Minibinder substitutions against a putative bacterial pterin-4-alpha-carbinolamine dehydratase

The site on this putative pterin-4-alpha-carbinolamine dehydratase posed a problem of mixed chemistry. Its helices presented aromatic and aliphatic side chains alongside hydroxyl groups, a glutamate and several lysines, so an 89-residue helical binder had to cover a greasy surface while accommodating polar neighbours.

Target sequence: MEKLNQQEIQAKMTELDPSWIIFGKFLHRELLFKNFVEAFSFITAVALLAEKANHHPNWNNAYNKVVIALSTHDADGITTKDFDLAKAIDKTALKYV

Starting binder sequence: SNLDSLVEIVKQRVKQAADWFKWLLKNSGGGISKDDVVELLKEIAKNTVKVIKDIFEDDDDDKELVEEVVKIFEELFKEAIKEIEEEES

Structure prediction before any mutation:
Amino acid sequence: MEKLNQQEIQAKMTELDPSWIIFGKFLHRELLFKNFVEAFSFITAVALLAEKANHHPNWNNAYNKVVIALSTHDADGITTKDFDLAKAIDKTALKYV
Amino acid sequence: SNLDSLVEIVKQRVKQAADWFKWLLKNSGGGISKDDVVELLKEIAKNTVKVIKDIFEDDDDDKELVEEVVKIFEELFKEAIKEIEEEES
């Protein structure tokens, strides 16, 4: 899987929720949920999606806050796998925000 | 198999929730009751099942897989809630 160049990334960024940014070699999004219940449910759903796709985020959670960073280690950058997972994350997040 | 790896995720999520609320019960100084924890765990389970079903709703190939994952998730949460209800303060 080849990493995307900057122009390809910018084009694909338009397909994602506006809160996604480029941070170094990562797609990065911070999500704030109403409470712990919603954050927990979101994380569990995304974990199942990521496992099915065999592509996993770097992320952390504190109460109602979830911070997600996506990258493809073997490509040393951002690939279409990262954007595919980001789209699935956006779809899941629409249940709450 | 796909089922086994998804079940492992579900087991870890249930364990994390149960361990966190057991810790809160022991460390809250009476600020959170056993009934509060049970109600929150029920709410988490209900909300999580809804989201899982919604995100896999359009994937007919995964329907039986998702149903089994949800069943296991619900069984594990019921067991965790029962364990907390039986726990001495």
């Amino acid at each position: 899987m080849e990493k995307l160049n900057q122009q390809e990334i910018q084009a694909k960024m338009t397909e994602l929720d506006p809160s996604w940014i480029i941070f170094g070699k990562f797609l990065h999004r911070e999500l704030l949920f109403k409470n712990f219940v919603e954050a927990f449910s979101f994380i569990t759903a995304v974990a199942l999606l990521a496992e099915k796709a065999n592509h996993h985020p770097n992320w952390n959670n504190a109460y109602n806050k979830v911070v997600i960073a996506l990258s493809t280690h073997d490509a040393d950058g951002i690939t279409t796998k990262d954007f595919d997972l980001a789209k699935a994350i956006d779809k899941t997040a629409l249940k709450y925000v | 198999s796909n089922l086994d790896s998804l079940v492992e995720i579900v087991k870890q999520r249930v364990k994390q929730a149960a361990d966190w609320f057991k810790w809160l019960l022991k460390n809250s100084g009476g600020g959170i009751s056993k009934d509060d924890v049970v109600e929150l765990l029920k709410e988490i389970a209900k909300n999580t099942v809804k989201v899982i079903k919604d995100i896999f709703e359009d994937d007919d190939d995964d329907k039986e897989l998702v149903e089994e994952v949800v069943k296991i998730f619900e069984e594990l949460f019921k067991e965790a809630i029962k364990e907390i209800e039986e726990e001495e303060s």

All complexes were computer models, and all binding outcomes were predictions drawn from them, not measurements. Each candidate was built from the incumbent, the best design up to that point, and compared with it. Substitutions always refer to the binder.

Candidate 1. With p.Ile52Val, the binder's predicted hold on the target was essentially unchanged. Ile52, in helix 2, had packed against target Leu48, and the smaller valine reached both Leu48 and Ala45. Binder Ile55 lost Ala45, while binder Asp54 and Asp58 formed salt bridges to target Lys95 and Lys91, respectively. These shifts brought no net benefit, and the starting design remained the incumbent.

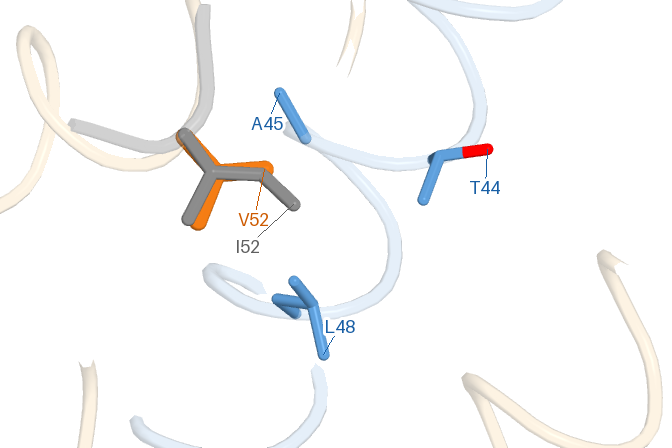
Close-up of p.Ile52Val, with the old side chain in gray, the new one in orange, and target Thr44, Ala45 and Leu48 in blue. Only one of the repeated predictions is pictured each time, with dashes for its possible hydrogen bonds; some don't hold up in repeat predictions, and the text doesn't count them.

Candidate 2. The p.Ile55Trp variant, modelled with the target, was seemingly a weaker binder. Ile55, in helix 2, had rested on target Ala45, Leu49 and Thr92. Tryptophan kept Leu49 but otherwise lay against Ala88 and Lys91, and binder Phe56 lost target Leu48. The indole was probably too large for the original seat, despite a new salt bridge from binder Asp54 to target Lys95. It was not retained.

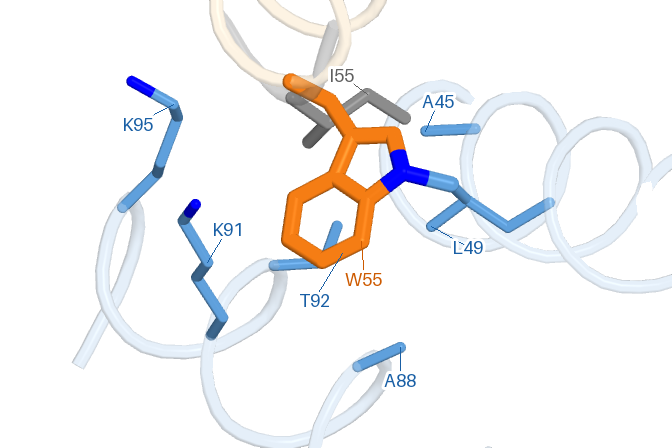
Close-up of p.Ile55Trp with target Ala45, Leu49, Ala88, Lys91, Thr92 and Lys95.

Candidate 3. The variant carrying p.Arg13Gln and p.Phe56Arg was set against the incumbent, and its computed binding was far inferior. Arg13, in helix 1, had packed on target Phe40, Ile43 and Thr44 and hydrogen-bonded to Thr44. Phe56, in helix 2, had covered target Leu48 and Leu49, an unpromising place for a charge. No reliable bound arrangement emerged, so the damage could not be apportioned. Both were dropped.

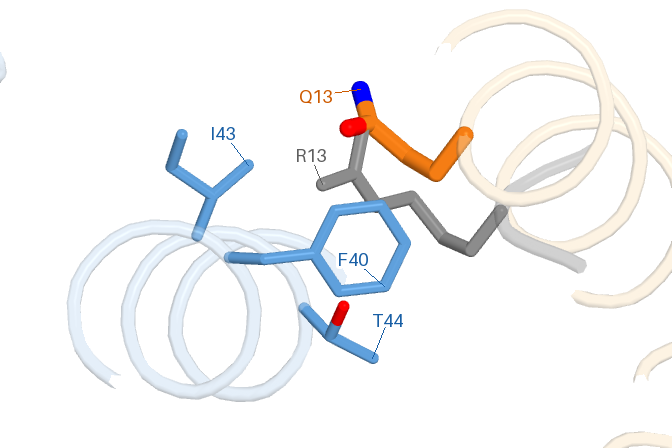
Close-up of p.Arg13Gln with target Phe40, Ile43 and Thr44.

Candidate 4. Relative to the incumbent, p.Ile55Val was predicted to bind better. The shorter side chain in helix 2 kept target Leu49 and Thr92 and exchanged Ala45 for Lys95, suggesting that a compact branched residue fitted this spot more comfortably. A salt bridge from binder Asp58 to target Lys91 also appeared, although it had accompanied no gain in candidate 1. This variant became the incumbent.

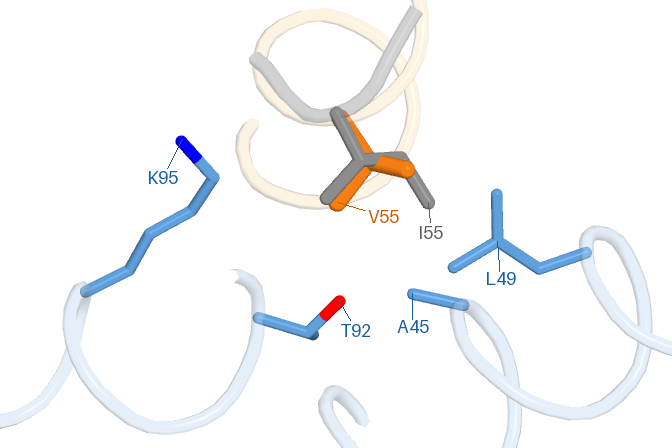
Close-up of p.Ile55Val with target Ala45, Leu49, Thr92 and Lys95.

Candidate 5. With p.Glu43Ile and p.Ile52Met, the modelled hold on the target loosened. Both helix 2 positions kept their partners, residue 43 against target Val37 and residue 52 against target Leu48. The contacts therefore explained neither the decline nor which substitution caused it. The pair was set aside.

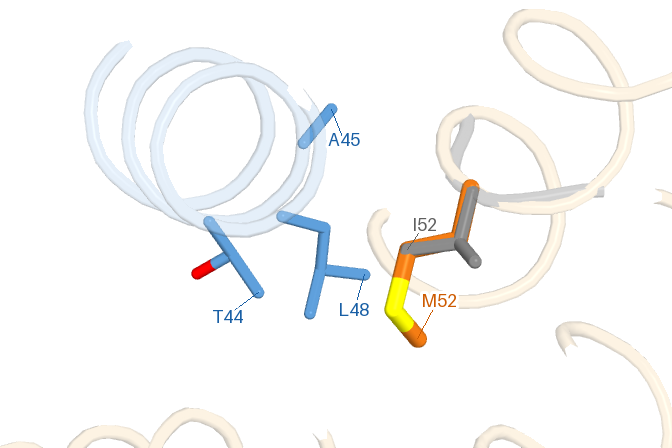
Close-up of p.Ile52Met with target Thr44, Ala45 and Leu48.

Candidate 6. The variant combining p.Leu6Asn and p.Ala17Val seemed, in the model, about as good a binder as the incumbent. In helix 1, Leu6 had touched target Leu48 and Glu51, whereas asparagine kept only Leu48. Further along, valine added target Phe36 to the Phe40 contact made by Ala17. A loss may have offset a gain, or neither may have mattered much. The incumbent stayed.

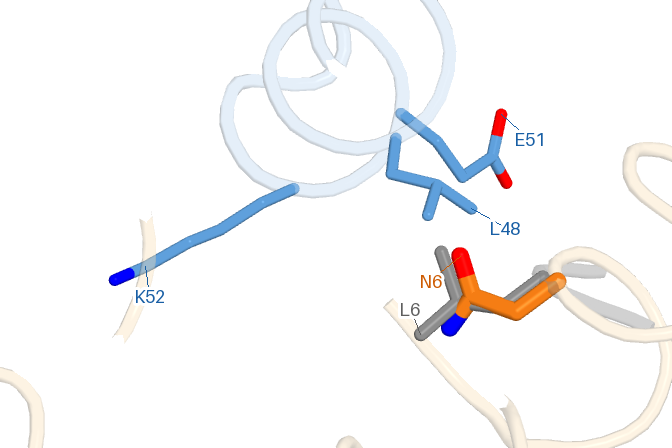
Close-up of p.Leu6Asn with target Leu48, Glu51 and Lys52.

Candidate 7. When the variant with p.Val10Thr and p.Phe73Ile was compared with the incumbent, its predicted binding was far inferior. Val10, in helix 1, had packed on target Leu48, which threonine only grazed. Phe73, in helix 3, had brushed target Thr44, and isoleucine made no lasting contact. Binder Ile9 also lost target Ala47 and Leu48, and binder Val69 lost Leu48. The pair may have disturbed the packing that supported the binding face, and it was discarded.

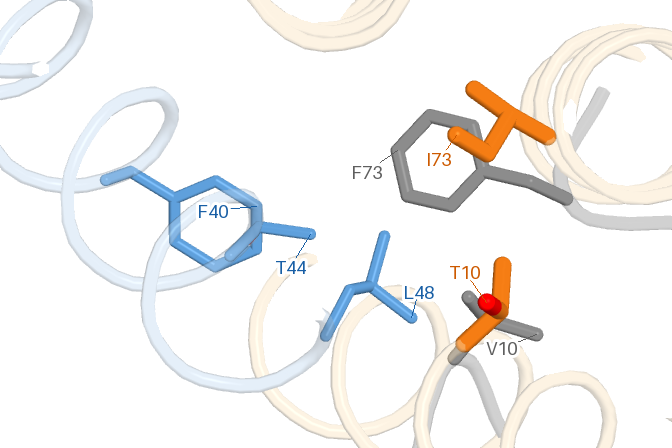
Close-up of p.Val10Thr and p.Phe73Ile with target Phe40, Thr44 and Leu48.

Candidate 8. Relative to the incumbent, p.Arg13Leu was expected to bind far worse. Leucine in helix 1 still packed on target Phe40 and Thr44, but it missed Ile43 and could not hydrogen-bond to Thr44. Binder Trp20 also lost target Phe36. Arginine offers a long aliphatic stem with a polar tip, and hydrocarbon alone apparently could not replace that combination. Arg13 was kept.

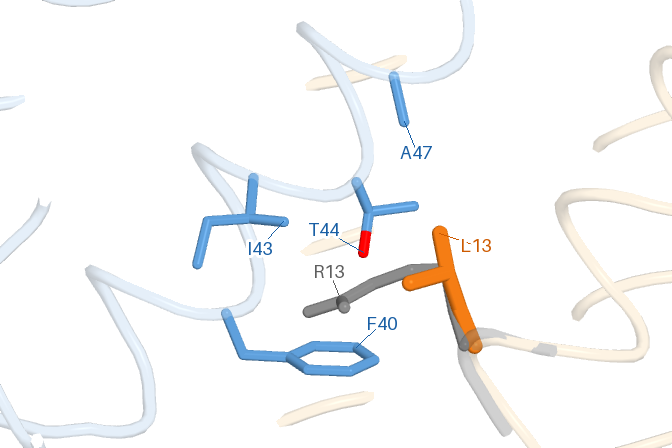
Close-up of p.Arg13Leu with target Phe40, Ile43, Thr44 and Ala47.

Candidate 9. With p.Asp62Glu, the computed grip on the target stayed about the same. Both acids, at this position in helix 3, packed against target Lys52 and formed a salt bridge with it. The flexible lysine presumably accommodated either chain length. The incumbent kept its aspartate.

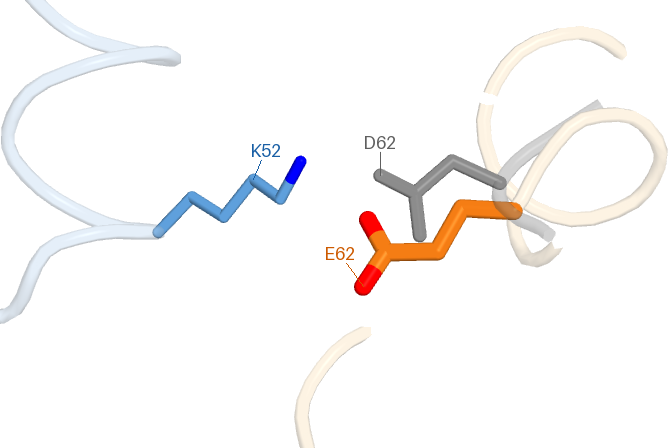
Close-up of p.Asp62Glu with target Lys52.

Candidate 10. The variant bearing p.Leu6Phe and p.Arg13Trp was, as modelled, seemingly a much weaker binder. These helix 1 positions had contacted target Leu48 and Glu51 (from Leu6) and Phe40, Ile43 and Thr44 (from Arg13). With both made aromatic, the binder found no dependable placement. Losing arginine was a plausible cause, given candidate 8, but the substitutions were not separated here. Neither was carried forward.

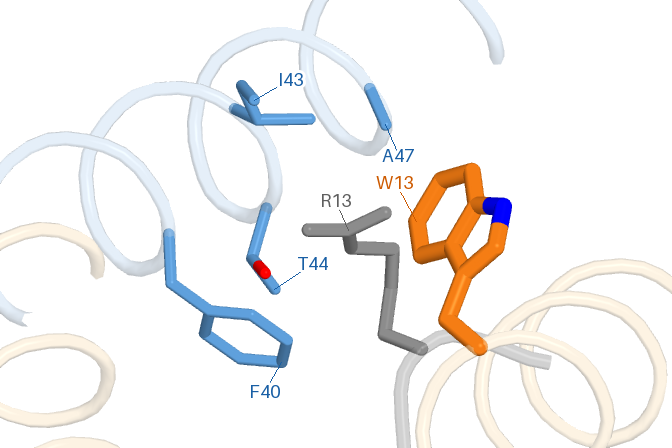
Close-up of p.Arg13Trp, with the variant laid onto the earlier design's pose beside target Phe40, Ile43, Thr44 and Ala47.

Candidate 11. The p.Arg13Gln variant was set against the incumbent, and its predicted binding was inferior. Glutamine in helix 1 preserved the packing on target Phe40 and Thr44 and the hydrogen bond to Thr44, but lost Ile43. The penalty was milder than with leucine, suggesting that the hydrogen bond mattered and that arginine's reach or charge added something more. Arg13 again stayed.

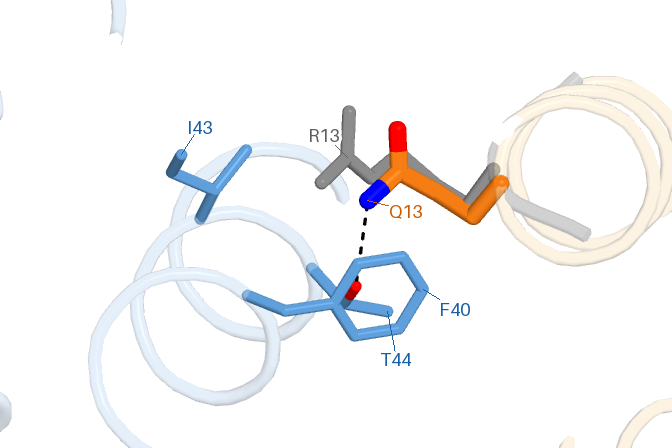
Close-up of p.Arg13Gln with target Phe40, Ile43 and Thr44.

Candidate 12. Relative to the incumbent, p.Ile52Trp was predicted to bind far worse. Isoleucine in helix 2 had sat against target Leu48, but the tryptophan variant gave no trustworthy complex in which to read contacts. Since valine had been tolerated here, the likeliest inference was a lack of room for the indole. It was not adopted.

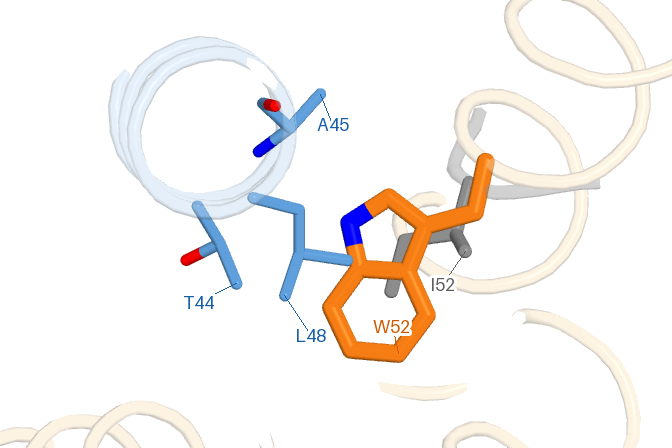
Close-up of p.Ile52Trp with target Thr44, Ala45 and Leu48.

Candidate 13. With p.Val55Phe, the predicted hold on the target loosened greatly. The ring in helix 2 kept target Leu49 and Thr92, gave up Lys95 and extended to Ala88 and Lys91, as tryptophan had. Reaching further across the target brought no benefit with either aromatic, consistent with a shallow seat suited to a small side chain. Val55 remained.

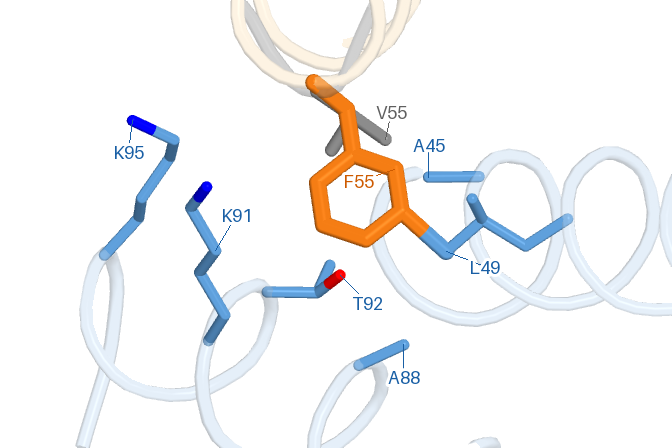
Close-up of p.Val55Phe with target Ala45, Leu49, Ala88, Lys91, Thr92 and Lys95.

Candidate 14. The p.Asn47Ala variant, modelled in complex, was seemingly a stronger binder. Asn47, in helix 2, had packed on target Val37 and hydrogen-bonded to Ser41, whereas alanine only skimmed both. Binder Thr48 also lost its hydrogen bonding to Ser41, while binder Val51 gained target Ala45. Alanine favors helices and spares the cost of burying an amide, and it may have let the surfaces settle closer. This variant became the incumbent.

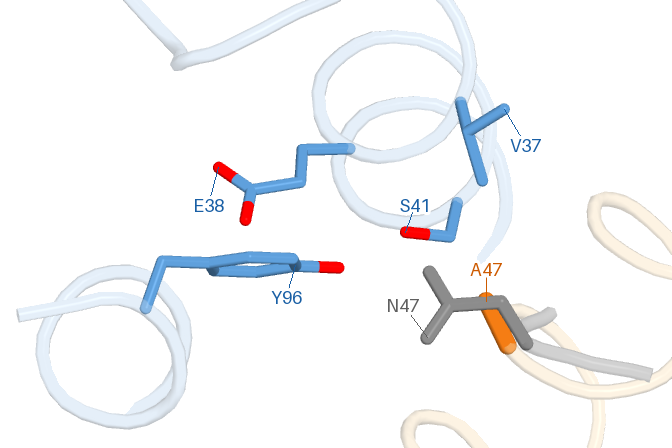
Close-up of p.Asn47Ala with target Val37, Glu38, Ser41 and Tyr96.

Candidate 15. The p.Arg13Leu substitution was set against the updated incumbent, and its computed binding was far inferior. As before, leucine in helix 1 kept target Phe40 and Thr44 but lost Ile43 and the Thr44 hydrogen bond. This time binder Ile9 also lost target Leu48. The change in helix 2 had evidently not relieved the dependence on Arg13, which was retained.

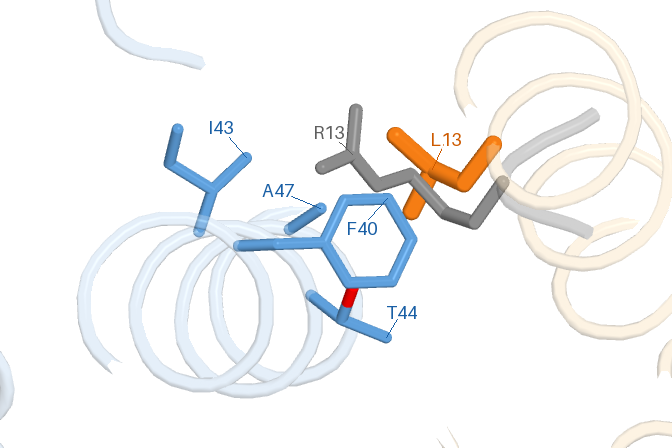
Close-up of p.Arg13Leu with target Phe40, Ile43, Thr44 and Ala47.

Candidate 16. Relative to the incumbent, p.Arg13Ile was expected to bind far worse. Isoleucine, like leucine, touched target Phe40 and Thr44 without the hydrogen bond or the Ile43 contact. Losses spread along helix 1, as binder Ile9 left target Ala47 and Leu48 and binder Phe21 left target Phe36. This suggested that arginine helped to position the whole helix. The incumbent was unchanged.

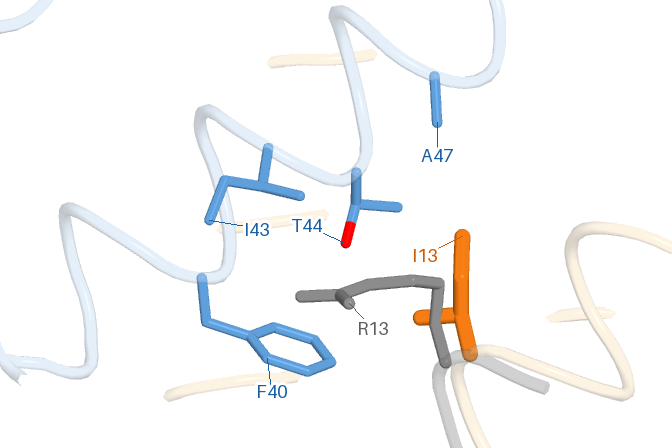
Close-up of p.Arg13Ile with target Phe40, Ile43, Thr44 and Ala47.

Candidate 17. With p.Leu6Phe and p.Trp20Tyr, the modelled hold on the target tightened. In helix 1, phenylalanine kept leucine's contacts with target Leu48 and Glu51 and added Lys52, whose aliphatic stem can lie against a ring. Tyrosine made no persistent contact where Trp20 had packed on target Phe36, and binder Val69 lost target Leu48. Broader coverage at position 6 was a plausible explanation, but neither substitution was tested alone. Both entered the new incumbent.

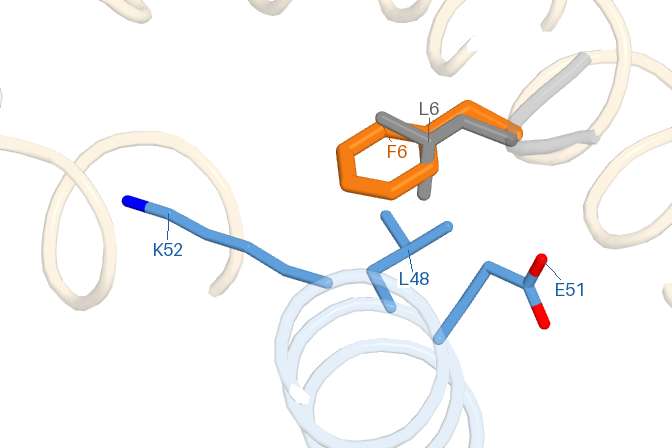
Close-up of p.Leu6Phe with target Leu48, Glu51 and Lys52.

Candidate 18. The p.Val69Leu variant was, in the modelled complex, seemingly a weaker binder. Val69, in helix 3, had no stable target contact in the incumbent, and leucine reached target Leu48. Binder Ser1 gained hydrogen bonding to target Glu51 and binder Phe56 gained target Lys52, while binder Ile52 lost target Ala45. The added contacts did not account for the decline, though crowding near Leu48 was possible. Val69 was kept.

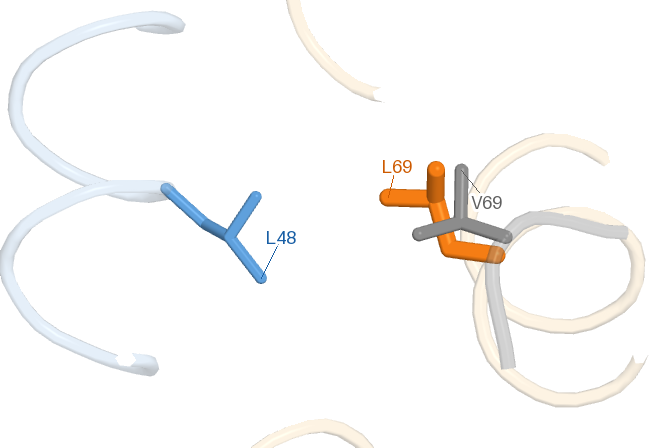
Close-up of p.Val69Leu with target Leu48.

Candidate 19. The p.Ile9Met variant was set against the incumbent, and its predicted binding was far inferior. Ile9, in helix 1, had packed on target Ala47, Leu48 and Glu51. Methionine lost Glu51, and binder Ile52 lost target Ala45. A flexible, unbranched chain probably filled this space less well than isoleucine, although the penalty was large for such modest contact changes. It was not retained.

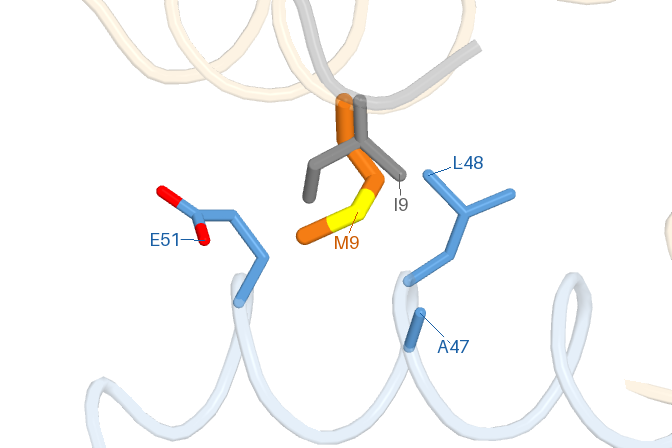
Close-up of p.Ile9Met with target Ala47, Leu48 and Glu51.

The best design overall was candidate 17, which carried p.Leu6Phe, p.Trp20Tyr, p.Asn47Ala and p.Ile55Val. It was predicted to bind far better than the starting design, and its interface was modelled with confidence.

Final binder sequence: SNLDSFVEIVKQRVKQAADYFKWLLKNSGGGISKDDVVELLKEIAKATVKVIKDVFEDDDDDKELVEEVVKIFEELFKEAIKEIEEEES

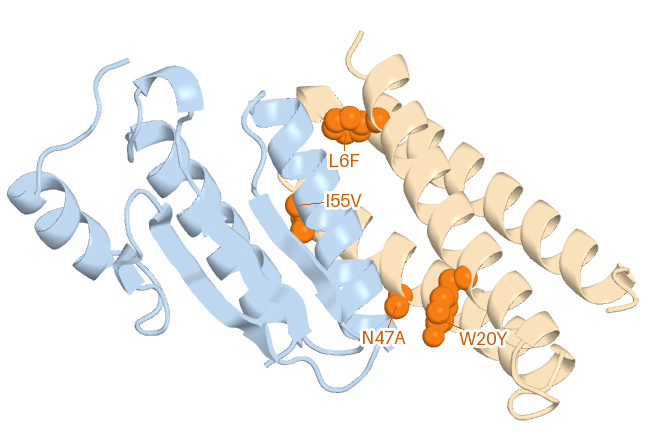
The whole final complex, with the target in pale blue, the binder in pale orange, and side chains that differ from the start as orange spheres.

For this target, the predictions favored close-fitting nonpolar packing with selected polar contacts. On binder helix 1, they favored arginine at 13, lying across target Phe40 and Ile43 and hydrogen-bonding to Thr44, and isoleucine at 9 against target Ala47, Leu48 and Glu51. Phenylalanine at 6 was favored in company with tyrosine at 20. On helix 2, they favored small or branched aliphatic residues: alanine at 47, isoleucine or valine at 52 beside target Leu48, and valine at 55 against target Leu49, Thr92 and Lys95.

The final model also had binder Phe56 covering target Leu48 and Leu49, and binder Ala17, Phe21, Ile44 and Phe77 around the target's Phe36 and Phe40 patch, though none of these was varied alone. Binder Asp59 and Asp62 paired with target Lys52, and either acid served at 62.

The predictions disfavored shorter or purely nonpolar replacements for binder Arg13, aromatic bulk at 52 or 55, methionine at 9, leucine at 69, and the joint replacement of Val10 and Phe73. They favored good fit over added contacts, since extra salt bridges or hydrogen bonds did not reliably improve computed binding.